Tuning a minibinder against a MarR family regulator

The surface this binder covers is mostly helical and rich in charged side chains. Along one helix, a run of aspartates gives way to a stretch of arginines, and nearby lies a patch where a tyrosine and a valine sit among more charged residues. It belongs to a MarR family DNA-binding transcriptional regulator from Actinoplanes.

The target sequence is: MAKTIPDTAEAPPSLAVSAGGYELGYLMLLAGRAVQSAVDEAAAEGGLPAVDLIALYALRVHDGLTAGMVARLLHLQQSSITALADRLERSGLITRERDREDRRRVWLRLTDEGHDLLDRCGTRIRLTVRDRFASLTPDRAAAMAGLLSSVVEPWLTDIVAGARR

The binder has 89 residues and meets this surface with two helices and the loop between them.

Its starting sequence is: GDEEDEETIFTAQNVVEDAEFILGPSGPKLSREGRERRARRARRRGIRYRREAARQAAASGNAELAARARALLPVLRRRFRKLRRAVRQ

This is the structural model for those sequences.
Amino acid sequence: MAKTIPDTAEAPPSLAVSAGGYELGYLMLLAGRAVQSAVDEAAAEGGLPAVDLIALYALRVHDGLTAGMVARLLHLQQSSITALADRLERSGLITRERDREDRRRVWLRLTDEGHDLLDRCGTRIRLTVRDRFASLTPDRAAAMAGLLSSVVEPWLTDIVAGARR
Amino acid sequence: GDEEDEETIFTAQNVVEDAEFILGPSGPKLSREGRERRARRARRRGIRYRREAARQAAASGNAELAARARALLPVLRRRFRKLRRAVRQ
């Protein structure tokens, strides 16, 4: 009767690929790809790589981040984040600020131009996502956001709070 | 065109909605000063987009969109005022 494979979904599925929770992880992957497609479309129209747009949004949400924090949030290699930061600075979308207390720490922050780009691209992303998730009522969307936030908040706090010191 | 004018109205609305999300209970933990700065900057951008939407709609002769853009100003002012009060508490 006992099996090596869980015979029910009694335990909550894991988000780790190897943990056997692929139903939730699979659904999150599919939903995430639908959102990513909207980001890709908006970025292409704006003439920049999609990862650059995601980095700009992270900088808005967290009121600035170091390059290392952005790399951890977006799973980027060091060479990729360096190139991304250089591109965004050359385009006038971010500035670099050296930390006053720890000169080894450099903060990336949005310029007004960076905020404006996000506003325009964000409008197109939100319109596309609204259409793709039209089956969600506002109440169900808010409930889902709350659940997702509780899952990711500890991870985001570790990444962001460590640098605020 | 009319699609671009409507997108500018949506952008003004999205700016206030994004600020309410980021500065609300489910948003990231920011300092009080950071929250106040974010709210002030978002208000400035939202009102600018509302003004641009009104200009675009008038230039295109779209009276319905122009009226929507004008009506958005008191809505934005009210929502940002509430947001600023919540941030200060």

Every structure and binding outcome here is a computer prediction, and none has been measured. Each design is made from the best design so far and compared with it.

The first design changes binder aspartate 18 to tyrosine and tyrosine 49 to leucine. On the first helix, Asp18 hydrogen-bonds to target Tyr57 and forms a salt bridge, a pairing of opposite charges, with target Arg60. On the second, Tyr49 hydrogen-bonds to target Asp116 and Asp119 and rests against the latter. After these substitutions, the binder is predicted to hold the target far more loosely than the starting design does. It has no reliable placement, so there are no new contacts to read. Losing polar contacts on both helices is a plausible cause, though the two effects cannot be separated. Neither substitution is kept.

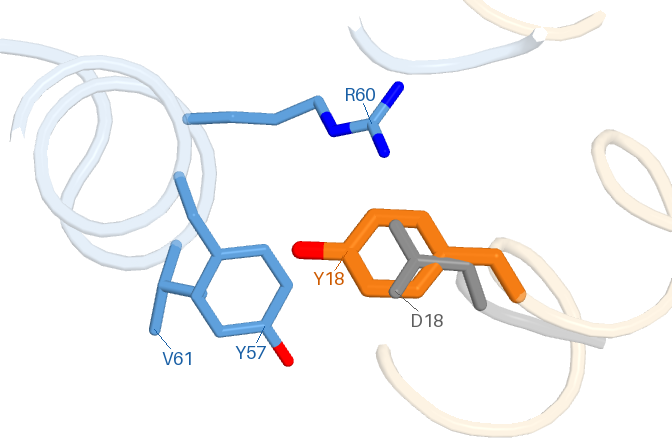
Binder aspartate 18 to tyrosine beside target Tyr57, Arg60 and Val61, with the old side chain in gray, the new one in orange and the target's residues in blue. These views use one predicted model apiece and draw its polar contacts as dashes; a bond that most other predictions lack is treated as absent in the text.

Next is glutamate 17 to aspartate, on the binder's first helix, where Glu17 forms a salt bridge with target Arg126. In the computational screen, this substitution is predicted to leave binding about the same. Asp17 keeps the charge but makes no lasting contact, probably because it is one carbon shorter, and binder Arg38 also loses its salt bridge to target Asp63. Neither pairing seems essential, and the starting design stays.

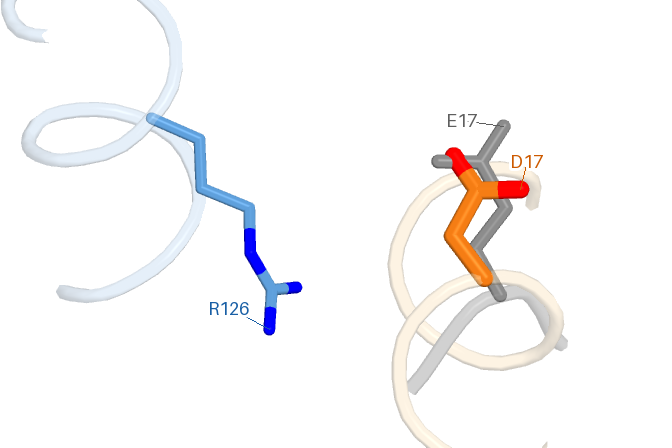
Binder glutamate 17 to aspartate, with target Arg126.

Another design combines binder threonine 11 to tyrosine with arginine 45 to valine. Thr11, on the first helix, touches target Asp119 and hydrogen-bonds to Thr123. Arg45, on the second, lies against target His115 and pairs with Asp119, though it also sits near the positive charge of target Arg60. Following these substitutions, the modelled complex shows impaired binding, and the binder's position becomes uncertain. Tyrosine may be too bulky for the threonine's place, and valine cannot form a salt bridge, so either could be responsible. Both are dropped.

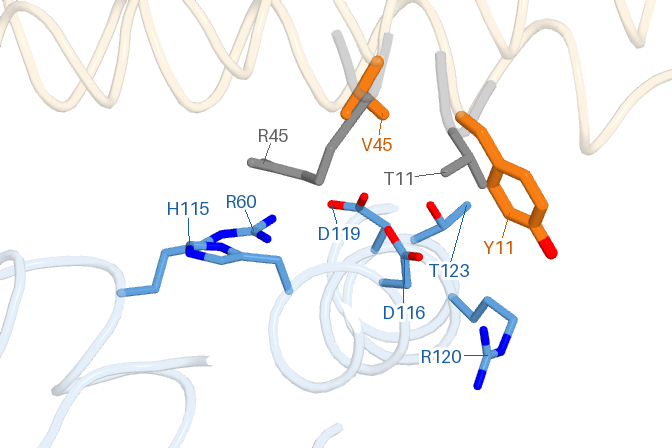
Binder threonine 11 to tyrosine and arginine 45 to valine, with target residues including Arg60, His115, Asp119 and Thr123.

Asparagine 14 to glycine alters a residue on the binder's first helix that hydrogen-bonds to target Thr123 and Arg126 and leans on that arginine. The Gly14 variant gains predicted affinity. With no side chain, it only grazes Arg126, and binder Tyr49 loses its hydrogen bond to target Asp119, so the contacts do not explain the gain. Perhaps asparagine crowds this spot more than its hydrogen bonds are worth. Gly14 is carried forward.

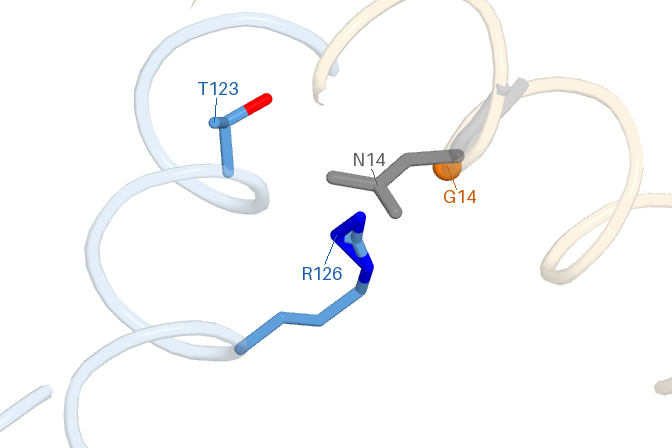
Binder asparagine 14 to glycine, with target Thr123 and Arg126.

On that background comes binder tyrosine 49 to lysine. The tyrosine at this point hydrogen-bonds to the side chain and backbone of target Asp116 and lies against Asp119. With lysine, the binder is expected to grip far more loosely than the best design so far, and no dependable arrangement of the complex emerges. A positive charge looks like a natural partner for aspartates, but a flexible lysine probably cannot replace the broad, rigid surface of a ring. Lysine is set aside.

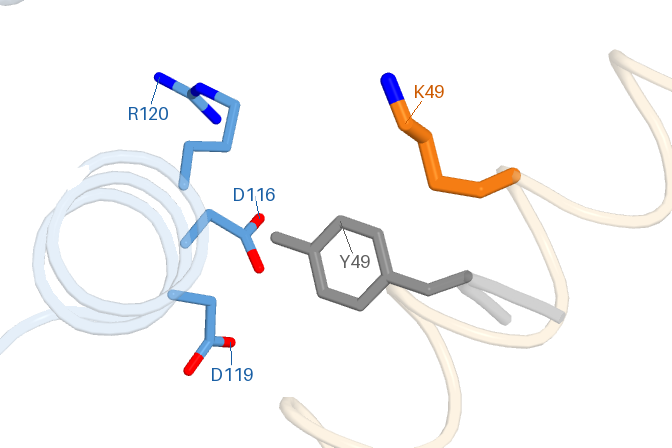
Binder tyrosine 49 to lysine, laid onto the earlier design's pose, with target Asp116, Asp119 and Arg120.

Binder tyrosine 49 to tryptophan replaces the same residue, with the same contacts to target Asp116 and Asp119. This substitution is predicted to strengthen binding. Trp49 spreads across target Asp116, Asp119 and Arg120 and hydrogen-bonds to Asp119. Elsewhere, the backbone of binder Ser26 gains a hydrogen bond to target Ser149, as does binder Arg38 to the backbone of target Val61. The larger ring likely suits this site because it covers more of the helix while still offering a hydrogen bond donor. Trp49 joins Gly14 in the best design so far.

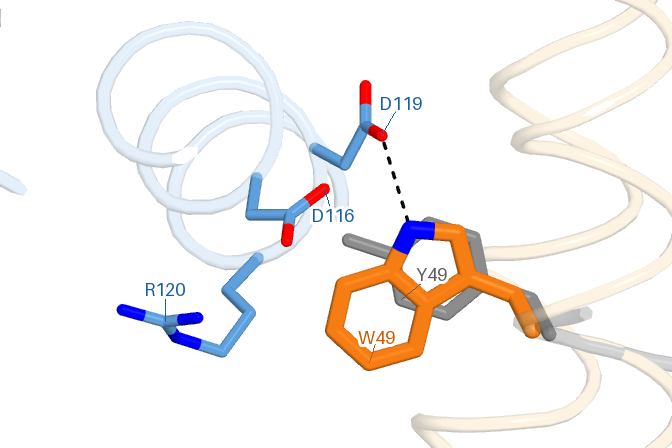
Binder tyrosine 49 to tryptophan, with target Asp116, Asp119 and Arg120.

Binder tryptophan 49 to glutamate then exchanges the ring covering target Asp116, Asp119 and Arg120 for an acid. Following this substitution, the computed complex shows severely impaired binding, with no trustworthy position for the binder. Glutamate could in principle pair with Arg120, but it gives up the ring and brings negative charge toward the aspartates, and both probably count against it. Trp49 stays.

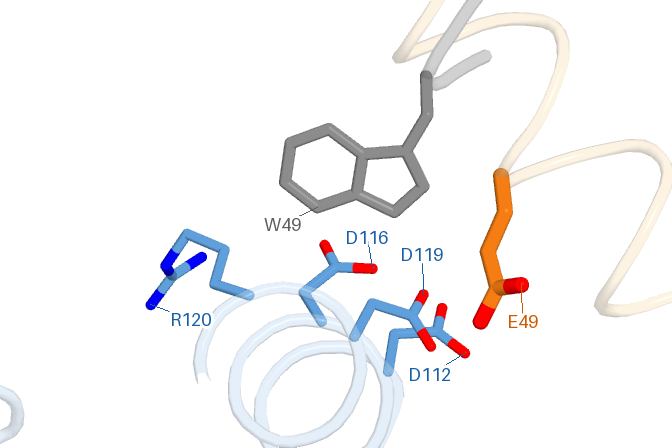
Binder tryptophan 49 to glutamate, laid onto the earlier design's pose, with target Asp112, Asp116, Asp119 and Arg120.

The next design changes binder proline 28 to glycine and arginine 45 to histidine. Pro28, in the loop, sits against target Val61, while Arg45 touches target His115 and pairs with Asp119. This variant loses a great deal of predicted affinity, and its placement is too uncertain to show contacts. Glycine may loosen a loop that proline stiffens, and the shorter, mostly neutral histidine is a poor stand-in for arginine. Either or both could matter, and neither is retained.

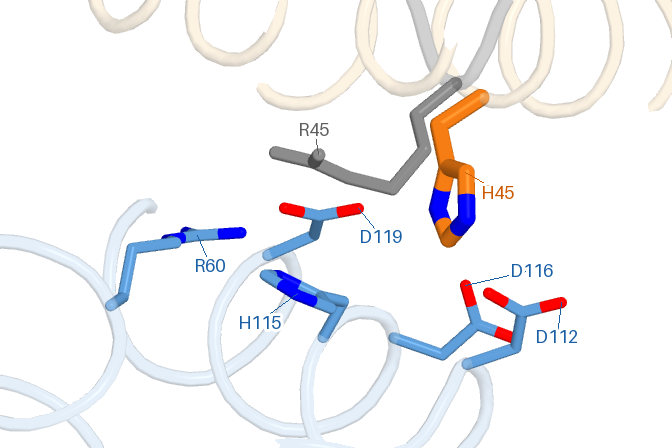
Binder arginine 45 to histidine, with target Arg60, Asp112, His115, Asp116 and Asp119.

Binder isoleucine 22 to leucine comes together with arginine 45 to leucine. Ile22, on the first helix, nestles against target Arg60 and Val61, and Arg45 again starts beside target His115 and Asp119. After these substitutions, the modelled binder holds on far more loosely than the best design so far. Leu22 retains only Val61, and Leu45 only His115. Binder Glu17 and Asp18 lose their salt bridges, and the backbone of Phe10 loses a hydrogen bond to target Arg126. Binder Phe21 and Leu30 now reach target Ala145 and Asp63 respectively, while binder Arg37 approaches the like charge of target Arg109. The interface appears to shift, possibly for want of Arg45's charge, although Leu22 may contribute. The pair is discarded.

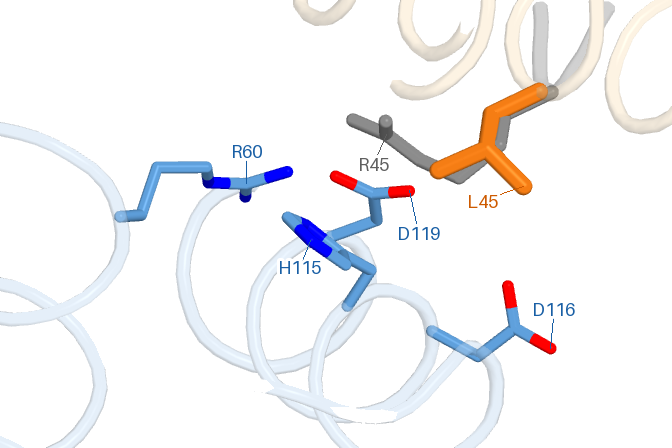
Binder arginine 45 to leucine, with target Arg60, His115, Asp116 and Asp119.

Back on the binder's first helix, phenylalanine 10 to isoleucine is paired with glycine 14 to asparagine. Phe10 rests on target Leu127 and hydrogen-bonds through its backbone to Arg126, which Gly14 only brushes. The screen predicts that the pair weakens binding. Ile10 sits against target Thr123, and Asn14 recovers its old contacts. Binder Asp18 gains a salt bridge to target Arg126 but lets go of Tyr57, Ile22 leaves target Val61, and Ser26 loses its bond to target Ser149. This agrees with the earlier preference for glycine, though isoleucine's share is unknown. Phe10 and Gly14 remain.

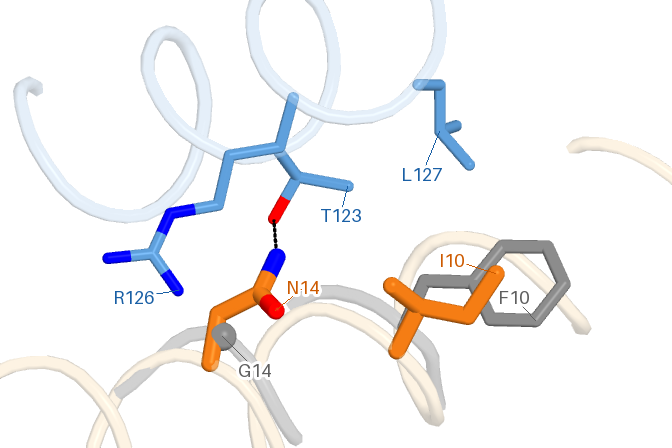
Binder phenylalanine 10 to isoleucine and glycine 14 to asparagine, with target Thr123, Arg126 and Leu127.

Another design changes binder serine 26 to asparagine and arginine 38 to threonine. Ser26, in the loop, makes a backbone hydrogen bond to target Ser149. Arg38, on the second helix, hydrogen-bonds to the backbone of target Arg60 and Val61 and touches Asp63. Following these substitutions, the complex shows improved predicted binding. Asn26 lies against Ser149, while Thr38 has no consistent partner. Binder Phe21 now meets target Val61, and binder Leu30 meets target His62 and Asp63, although Phe10 loses its backbone bond and Trp49 its contact with target Asp116. Removing the long arginine may let nearby nonpolar residues settle closer, but neither substitution can take the credit alone. Both are carried forward.

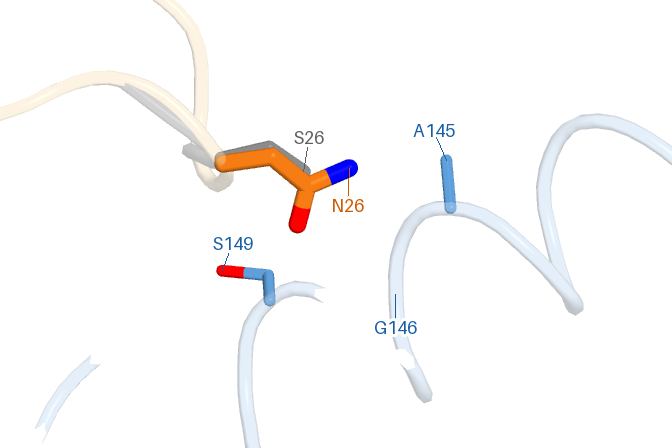
Binder serine 26 to asparagine, with target Ala145, Gly146 and Ser149.

Binder aspartate 18 to glutamine puts a neutral amide where the acid bonds to target Tyr57 and pairs with Arg60. The Gln18 variant roughly keeps its predicted affinity. It hydrogen-bonds to Arg60, and other contacts reshuffle: binder Phe10, Asn26 and Trp49 each gain some contact, while Phe21, Ile22 and Leu30 each give some up. A polar partner for Arg60 may be enough, even without a charge. With no clear gain, Asp18 stays.

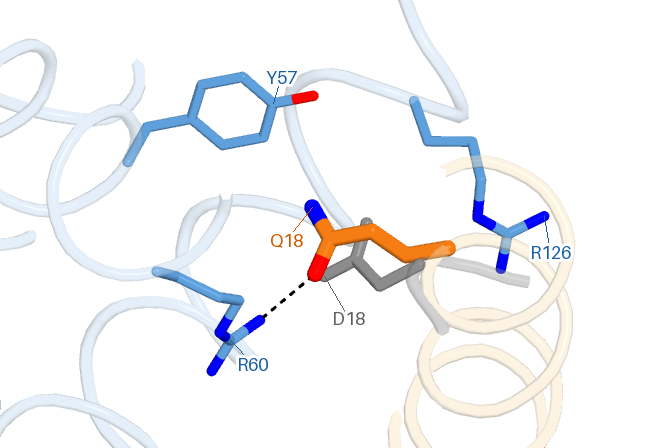
Binder aspartate 18 to glutamine, with target Tyr57, Arg60 and Arg126.

Next come binder asparagine 26 to aspartate and arginine 41 to tyrosine. Asn26 touches target Ser149, and Arg41, on the second helix, lies against target His115 near the positive Arg60. After these substitutions, the binder is predicted to hold on more loosely than the best design so far. Asp26 still touches Ser149 and adds a backbone hydrogen bond to it, Tyr41 hardly reaches His115, and binder Trp49 regains target Asp116. The contacts offer little explanation, though less positive charge near the target's aspartates may play a part. Neither substitution is adopted.

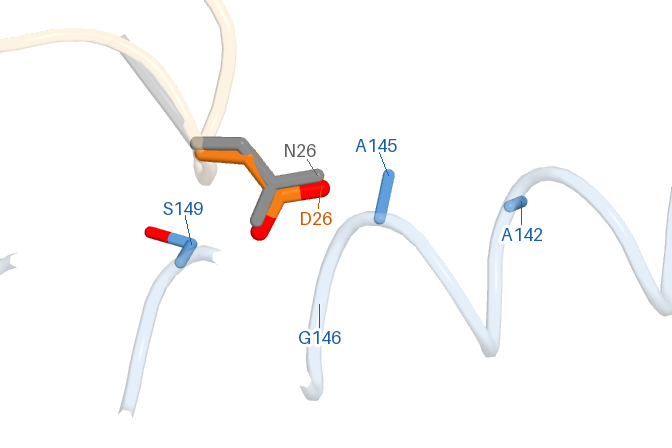
Binder asparagine 26 to aspartate, with target Ala142, Ala145, Gly146 and Ser149.

Binder phenylalanine 10 to glutamate replaces the ring resting on target Leu127 with a charged side chain. In the screen, binding is predicted to be essentially unchanged. Glu10 still lies against Leu127, presumably through the carbon portion of its side chain, which suggests that the ring is dispensable. The best design so far keeps Phe10.

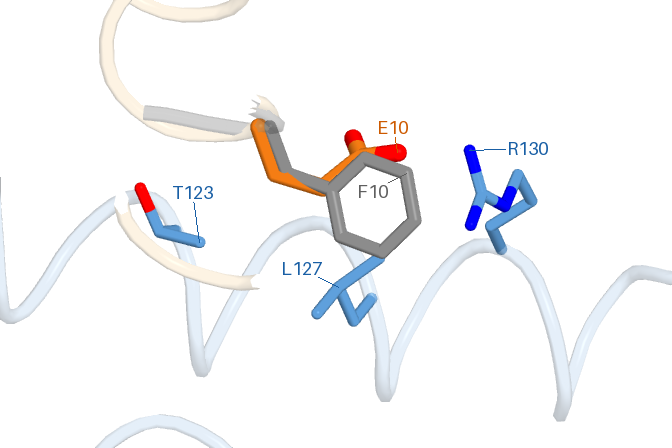
Binder phenylalanine 10 to glutamate, with target Thr123, Leu127 and Arg130.

Binder phenylalanine 10 to asparagine puts a small polar residue at that same contact with target Leu127. Following this substitution, the modelled complex shows about the same binding. Asn10 only skims target Thr123 and Leu127, so close packing here probably contributes little. Phe10 is again retained.

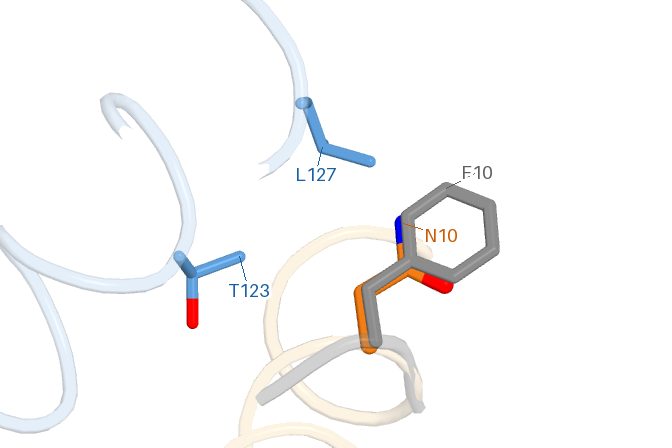
Binder phenylalanine 10 to asparagine, with target Thr123 and Leu127.

The best design overall carries asparagine 14 to glycine, serine 26 to asparagine, arginine 38 to threonine and tyrosine 49 to tryptophan. It is predicted to bind far better than the starting design, and its interface is modelled with confidence.

Its sequence is: GDEEDEETIFTAQGVVEDAEFILGPNGPKLSREGRERTARRARRRGIRWRREAARQAAASGNAELAARARALLPVLRRRFRKLRRAVRQ

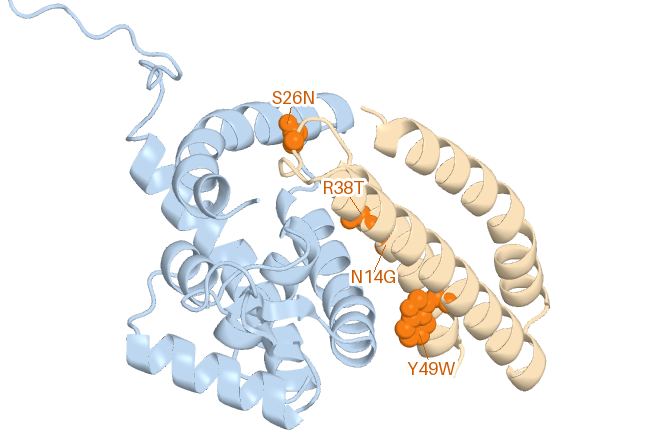
The whole final complex, with the target in pale blue, the binder in pale orange and the side chains that differ from the start as orange spheres.

What the predictions favor most clearly is a large aromatic side chain that can donate a hydrogen bond at binder position 49, over target Asp119 and Arg120. Tryptophan does better there than tyrosine, and both lysine and glutamate are to be avoided. They also favor glycine over asparagine at binder position 14, opposite target Arg126, and Asn26 together with Thr38. In that arrangement, the binder's nonpolar Phe21, Ile22, Pro28 and Leu30 cover the target from Arg60 to Asp63.

Binder Arg44, Arg45 and Arg48 supply positive charge to the target's run of Asp112, Asp116 and Asp119. Keeping Arg45 looks prudent, since every design that replaces it has weaker predicted binding, although each also carries a second substitution. At binder position 18, the predictions accept either aspartate or glutamine as a polar partner for target Arg60. There is also room to vary position 17, which tolerates aspartate, and position 10, which tolerates glutamate or asparagine.